Mutations in a minibinder against flagellar assembly factor FliW

The binder covers a surface of FliW, a flagellar assembly factor from Bacillaceae, where loops, helical segments and a strand present aromatic and aliphatic side chains alongside several acidic ones. All structures and binding effects described here come from computation, not from measurement.

Target sequence: MHIETKYHGAISVPEADHKRFPNGLPGFETEKMFVLLPFADNTPYYILQSVKTPELAFVLVNPFLFFETYQFTLDDHTKQAMDVKAREELAVYTVVTLKEPFEETTVNLKAPIVINQRTGKARQMILEDQVYTTRQLLVERNEEASECSS

Starting minibinder, 78 residues: MKKYTKEDAKKLLEKVKNEPATDDDLYALKEIARMYREKGDKLYYYNIMMLVHLFQRGIPSESLKGFIQSLIKRVEKQ

The binder meets this surface mainly with helix 3, which runs from target Glu100 and Phe102, past target Phe39 and Tyr45, to target Leu65 and Phe66. Binder Arg37 in helix 2 also touches target Glu100, and binder Phe67 in helix 4 lies against the target loop from Phe39 to Thr43. Each mutant is made from, and compared with, the parent, meaning the best design so far. All mutations are in the binder.

1. Lys42Arg/Ser63Ala leaves predicted binding about the same. Arg42 keeps the salt bridge to target Glu100, although it loses the packing that lysine makes there, and position 63 only grazes target Asn42 as either serine or alanine. Either positive side chain appears to serve at position 42. The starting design remains the parent.

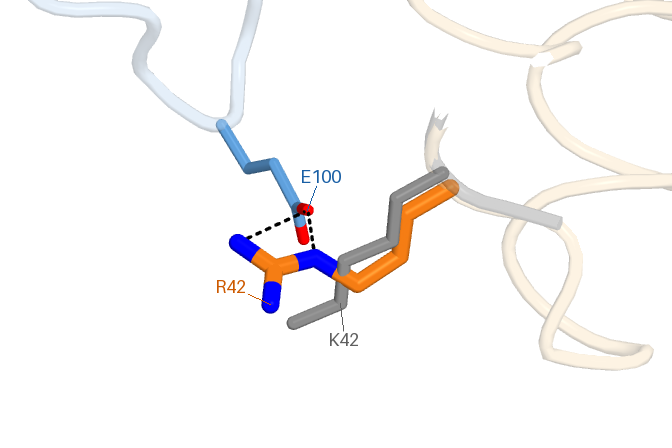
Lys42Arg is shown with the old side chain in gray, the new one in orange and target Glu100 in blue. In every panel, a dashed line is a polar contact in that particular model; some don't hold up in repeat predictions, and the text doesn't count them.

2. Tyr46Asp/Met49Glu makes predicted binding far weaker. In the parent, Tyr46 rests on target Leu98 and Glu100 and hydrogen-bonds to the latter, while Met49 lies against target Phe102. The mutant cannot be placed reliably on the target. Carboxylates are plausibly a poor match for this nonpolar, partly acidic patch, and neither is kept.

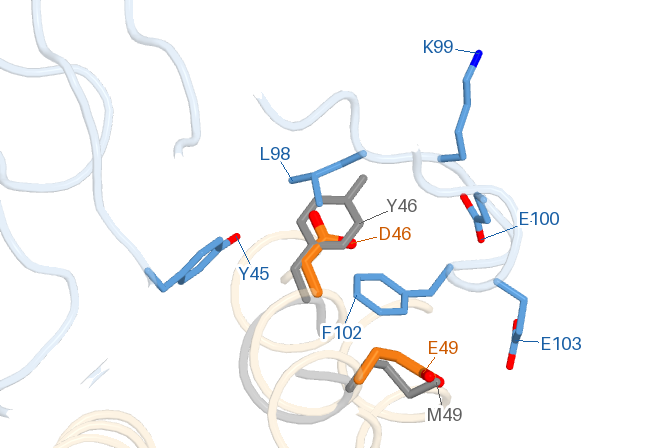
Tyr46Asp/Met49Glu is shown with target residues including Leu98, Glu100 and Phe102.

3. With Arg34Lys/Leu54Ile, predicted binding is essentially unchanged, and the parent stays. Position 34 has no persistent target contact in either form. Leu54 packs against target Phe66, whereas Ile54 meets target Pro44 and Tyr45, and binder Met50 exchanges target Leu138 for Phe39 and Leu98. One set of nonpolar contacts seems to substitute for another.

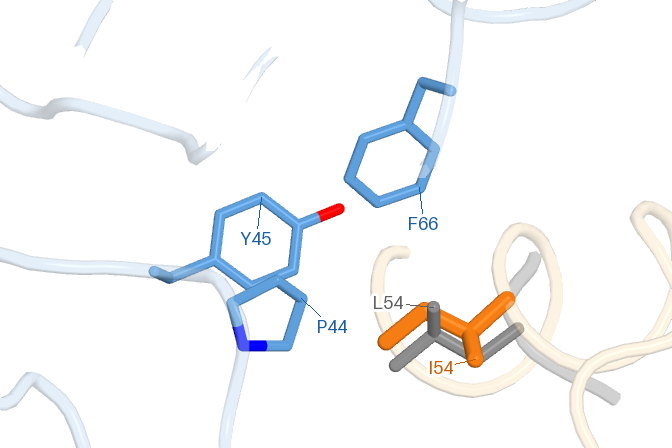
Leu54Ile appears beside target Pro44, Tyr45 and Phe66.

4. Lys42Tyr/Tyr45Pro gives far weaker predicted binding and is discarded. The parent's Lys42 forms a salt bridge with target Glu100, and its Tyr45 both packs against target Phe102 and hydrogen-bonds to that residue's backbone. The mutant has no dependable modelled position. Loss of the charge, loss of the ring at position 45 and distortion of helix 3 by proline are all possible causes.

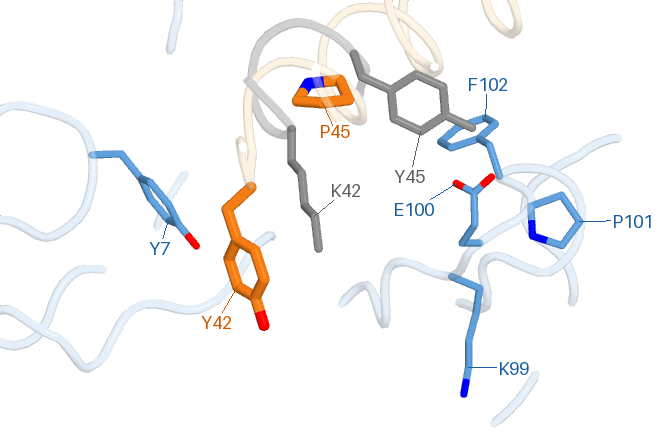
Lys42Tyr/Tyr45Pro is drawn with target Tyr7, Lys99, Glu100, Pro101 and Phe102.

5. For Tyr45Trp/Met49Gln, predicted binding is weaker, so the parent stands. Both original side chains lie against target Phe102. Tryptophan is bulkier and lacks the tyrosine hydroxyl, and glutamine is more polar than methionine. Either could spoil the fit around the target ring, but the modelled complex is too uncertain to show the new contacts.

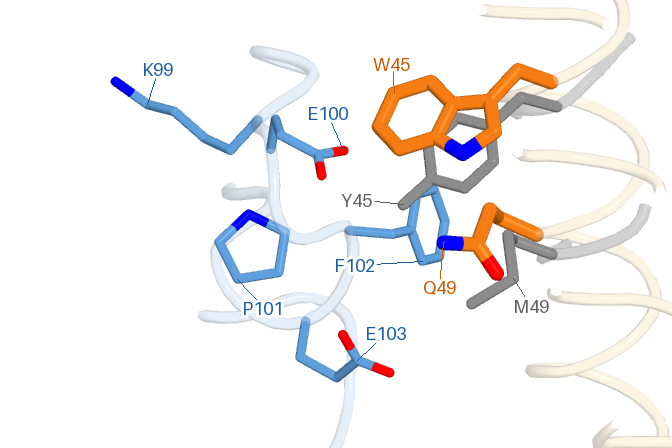
Tyr45Trp/Met49Gln is shown with the target segment from Lys99 to Glu103.

6. Met49Gln/Ser70Glu also weakens predicted binding and is dropped. Gln49 still touches target Phe102, Glu70 packs against target Ala40, which serine only brushes, and binder Leu71 gains contact with target Phe39. However, binder Leu43 loses target Phe39 and binder Met50 loses target Tyr45. Gln49 is common to this mutant and the previous one, suggesting a preference for methionine, although it is not tested alone.

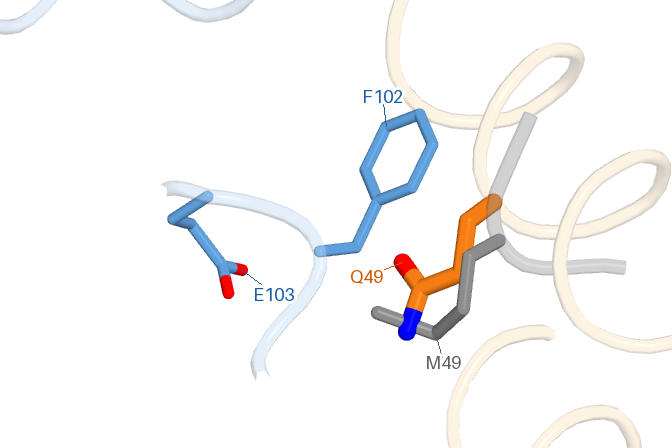
Met49Gln appears next to target Phe102 and Glu103.

7. Asn47Glu/Leu54Tyr is predicted to bind more weakly than the parent, which is retained. Asn47 originally contacts target Phe39, and Leu54 contacts target Phe66; no trustworthy arrangement emerges for their replacements. An added negative charge may suit this acidic target poorly, or tyrosine may be too large for the space that leucine occupies.

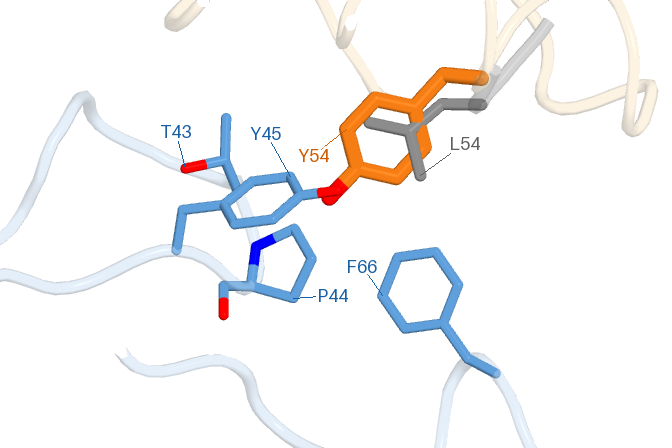
Leu54Tyr is drawn among target Thr43, Pro44, Tyr45 and Phe66.

8. Asn47Gln/Leu54Ala has little effect on predicted binding and is not adopted. Gln47 maintains contact with target Phe39, while the short Ala54 scarcely reaches target Phe66. Binder His53 gains a hydrogen bond to the backbone of target Leu138, and binder Arg57 gains a salt bridge to target Glu140. These may offset the reduced packing, which includes the loss of contacts from binder Arg37 to target Glu100 and from binder Met50 to target Leu138.

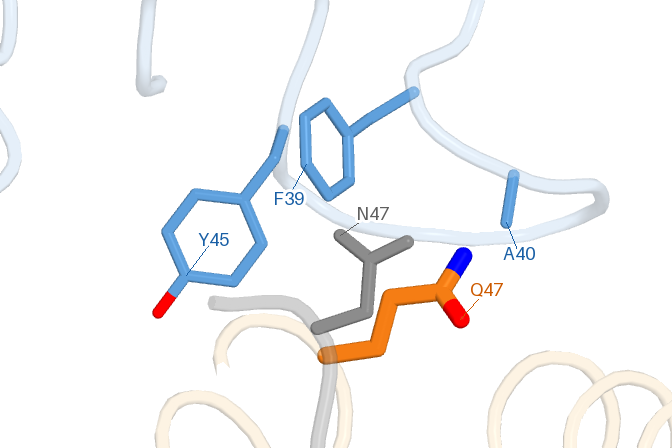
Asn47Gln is shown with target Phe39, Ala40 and Tyr45.

9. Asn47Lys/Arg57Tyr makes predicted binding far stronger, and this mutant becomes the parent. Lys47, like asparagine, lies against target Phe39. Tyr57 keeps the hydrogen bond to the backbone of target Leu65, loses that to Phe66, and packs against both residues. Binder Met50 trades target Leu138 for Phe39 and Leu98, and binder Leu54 gains target Thr43. Lysine may help by offering a longer aliphatic chain to the ring and a positive charge to an acidic target, but this comparison does not separate the mutations.

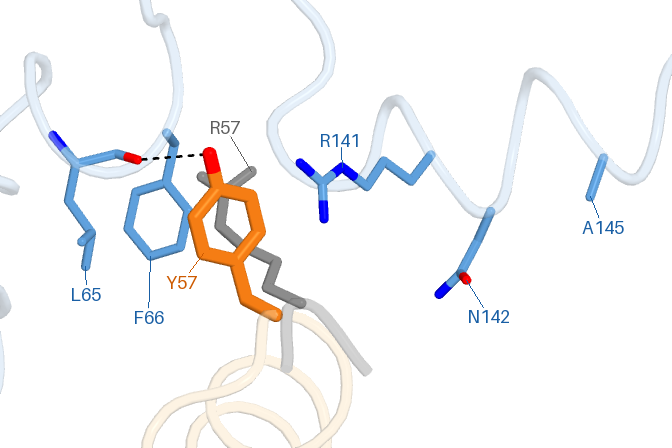
Arg57Tyr appears with target Leu65, Phe66, Arg141, Asn142 and Ala145.

10. With Ser63Val/Phe67Tyr, predicted binding is weaker than for the new parent, and neither helix 4 mutation is kept. Position 63 still only skims target Asn42, and Tyr67 rests on target Ala40 and Thr43 as phenylalanine does. The contacts do not explain the decline.

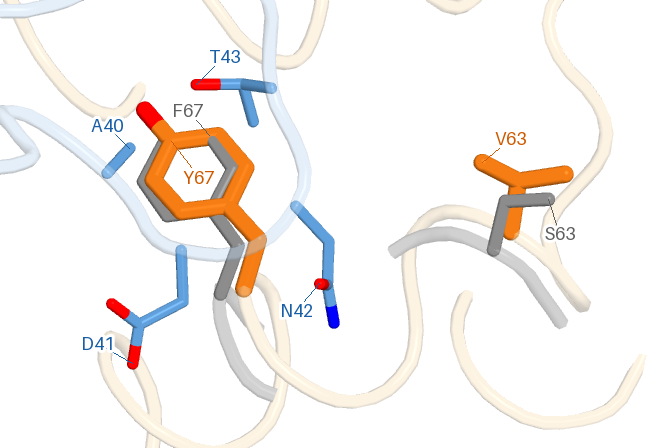
Ser63Val/Phe67Tyr is drawn beside target Ala40, Asp41, Asn42 and Thr43.

11. Lys42Arg/Phe67Asp weakens predicted binding and is set aside. Arg42 again keeps the salt bridge to target Glu100 without the packing. Asp67 touches target Ala40 but loses Thr43. Because Arg42 is tolerated in mutant 1, the likelier cause is Asp67, which replaces an aromatic ring with a negative charge near target Asp41.

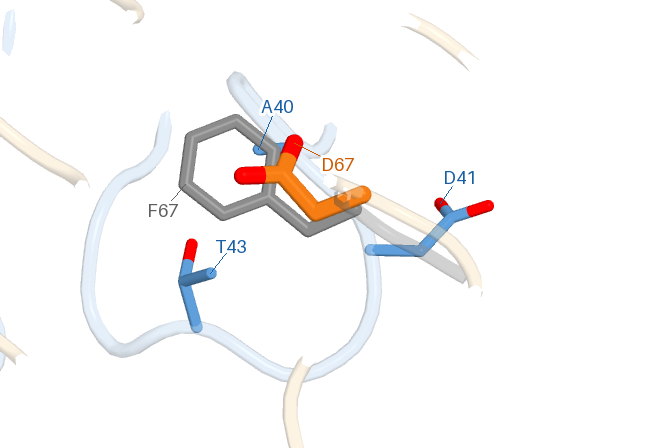
Phe67Asp is shown with target Ala40, Asp41 and Thr43.

12. For Lys30Met/Leu54Ala, predicted binding is far weaker, and the parent is unchanged. Position 30 makes only glancing contact with target Glu103 before and after. Leu54 in this parent sits among target Thr43, Pro44, Tyr45 and Phe66, whereas alanine just reaches Tyr45. The lost packing probably outweighs a new backbone hydrogen bond between binder Met50 and target Tyr45. Ala54 is tolerated in mutant 8, however, so its cost may depend on the surrounding sequence, or Met30 may contribute.

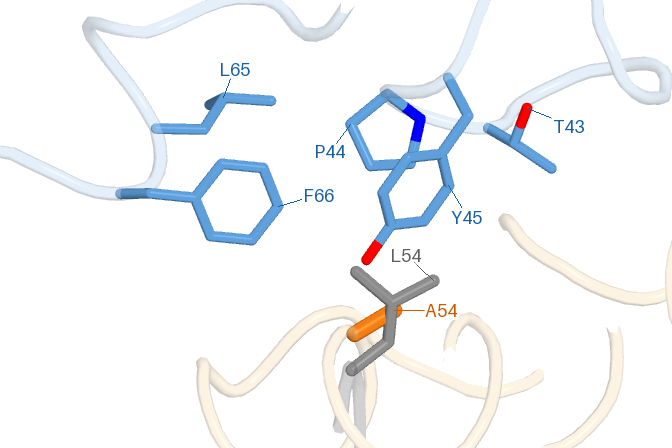
Leu54Ala appears among target Thr43, Pro44, Tyr45, Leu65 and Phe66.

13. Tyr46Met/Met50Ile yields much weaker predicted binding and is rejected. Met46 retains target Leu98 but loses the packing and hydrogen bond with Glu100. Ile50 retains target Phe39, Tyr45 and Phe102 but no longer reaches Leu98. Binder Lys42 also loses its salt bridge and packing with target Glu100, and binder Tyr45 stops packing against target Phe102, suggesting that this whole end of helix 3 loosens.

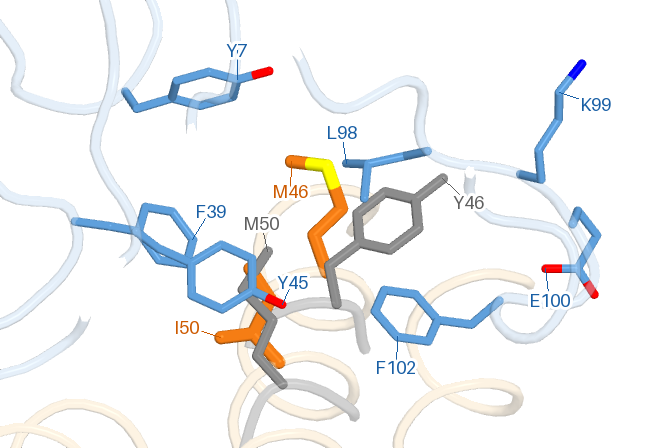
Tyr46Met/Met50Ile is drawn with target residues including Phe39, Tyr45, Leu98, Glu100 and Phe102.

14. Tyr45Met/Met50Tyr is predicted to bind far more weakly, leaving the parent in place. Methionine cannot reproduce the hydrogen bond from binder Tyr45 to the backbone of target Phe102. A rigid tyrosine may also crowd the site where flexible Met50 fits among target Phe39, Tyr45, Leu98 and Phe102. Both explanations are tentative, as the mutant's placement is unresolved.

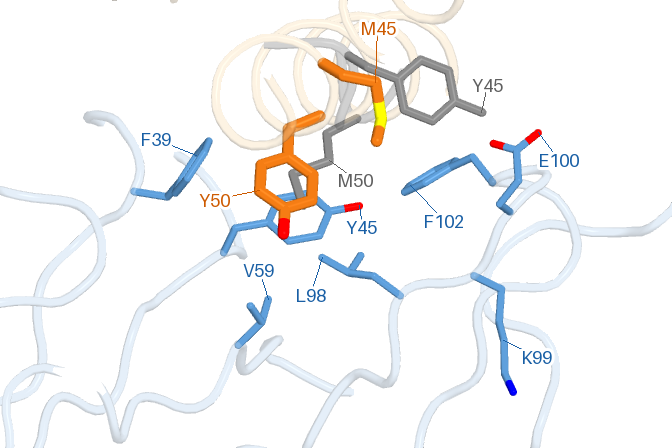
Tyr45Met/Met50Tyr is shown with target residues including Phe39, Tyr45, Leu98 and Phe102.

15. With Tyr57Arg/Lys77Glu, predicted binding is stronger, and both mutations pass into a new parent. The restored Arg57 gives up tyrosine's packing against target Leu65 but keeps that against Phe66, hydrogen-bonds to the backbones of both, and forms salt bridges with target Glu140 and Glu143. Binder Leu54 loses target Tyr45. Position 77 has no lasting target contact in either form, so the salt bridges offer the most direct explanation, though an indirect effect of Glu77 remains possible.

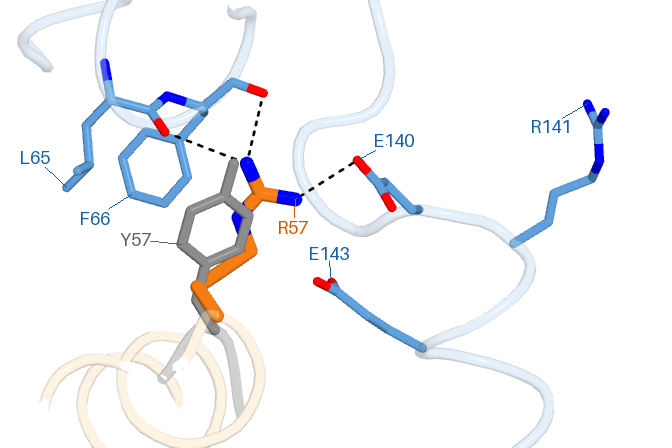
Tyr57Arg appears with target Leu65, Phe66, Glu140, Arg141 and Glu143.

16. Leu54Glu/Arg57Asp greatly weakens predicted binding and is not carried forward. Of leucine's contacts with target Thr43, Pro44 and Phe66, Glu54 keeps only Pro44. Asp57 merely brushes target Phe66, losing arginine's hydrogen bonds and salt bridges. Binder Met50 also loses target Leu98, and binder His53 loses target Leu138. Repulsion from target Glu140 and Glu143 probably compounds the poorer packing.

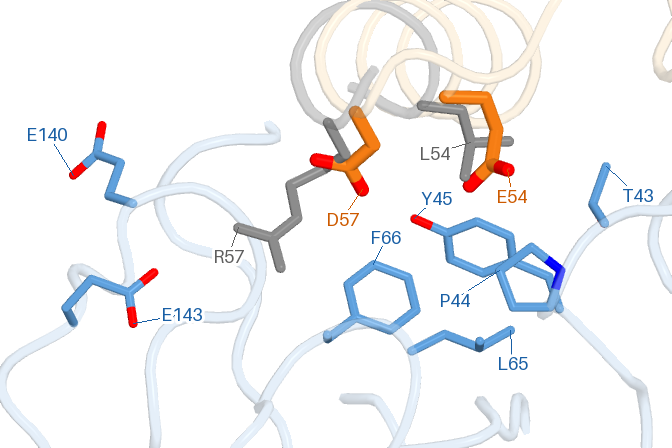
Leu54Glu/Arg57Asp is drawn with target residues including Pro44, Phe66, Glu140 and Glu143.

17. For Lys42His/Leu54Ser, predicted binding is far weaker, and the parent is kept. His42 makes a hydrogen bond to target Glu100 in place of lysine's salt bridge and packing. Ser54 gives up leucine's packing and only grazes target Tyr45 and Phe66. Binder His53 and Phe67 gain hydrogen bonds to the backbones of target Leu138 and Asp41, respectively, but binder Leu43 loses target Phe39 and binder Arg57 loses its bond to target Leu65. Reduced charge and reduced nonpolar bulk may both matter.

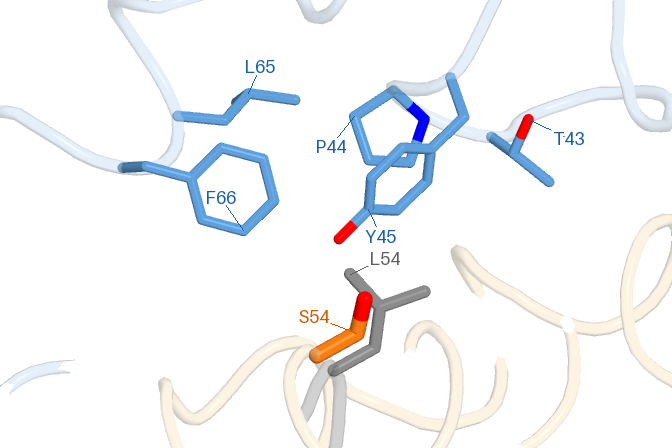
Leu54Ser is shown among target Thr43, Pro44, Tyr45, Leu65 and Phe66.

The best design overall is mutant 15: MKKYTKEDAKKLLEKVKNEPATDDDLYALKEIARMYREKGDKLYYYKIMMLVHLFQRGIPSESLKGFIQSLIKRVEEQ

It differs from the start by Asn47Lys/Lys77Glu, since position 57 has returned to arginine. Its predicted binding is far stronger than that of the starting design, and its interface is modelled with confidence. Lys47 is shared by both improved mutants and touches the target, making it the likelier contributor, but no mutant isolates it.

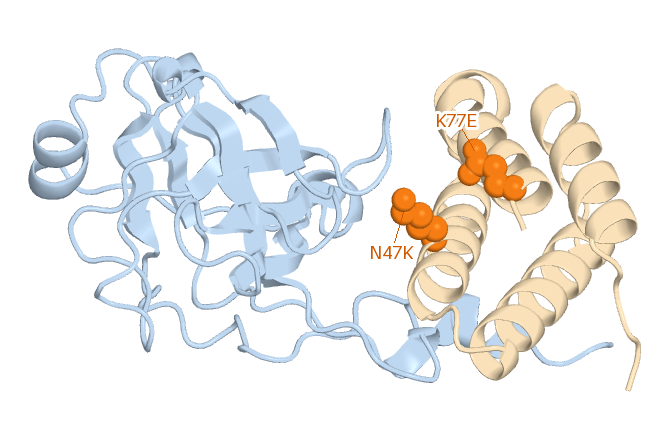
The final complex is shown with the target in pale blue, the binder in pale orange and the side chains that differ from the start as orange spheres.

For this surface of FliW, the predictions favor a helix with a nonpolar contact face and positive charge toward both ends. At its center, they favor flexible Met50 among target Phe39, Tyr45, Leu98 and Phe102, and Leu54 against target Thr43, Pro44 and Phe66. Isoleucine and alanine at position 54 are tolerated in mutants of the starting design, but every later mutant with a small or polar residue there fares far worse. Binder Tyr45 and Met49 suit target Phe102, binder Tyr46 suits target Leu98 and Glu100, and binder Phe67 supports the interface from helix 4 at target Ala40 and Thr43.

The favored charges are lysine at binder position 42 for target Glu100, with arginine apparently tolerated, Lys47 alongside target Phe39, and Arg57 for target Glu140, Glu143 and the nearby backbone. Binder His53, which is never varied, also hydrogen-bonds to target Glu143 in the best design. The predictions argue against acidic residues on the contact face of helix 3 or at position 67, proline within that helix, and tyrosine at positions 50 or 54. Because every mutant combines mutations, these preferences for individual positions remain inferences.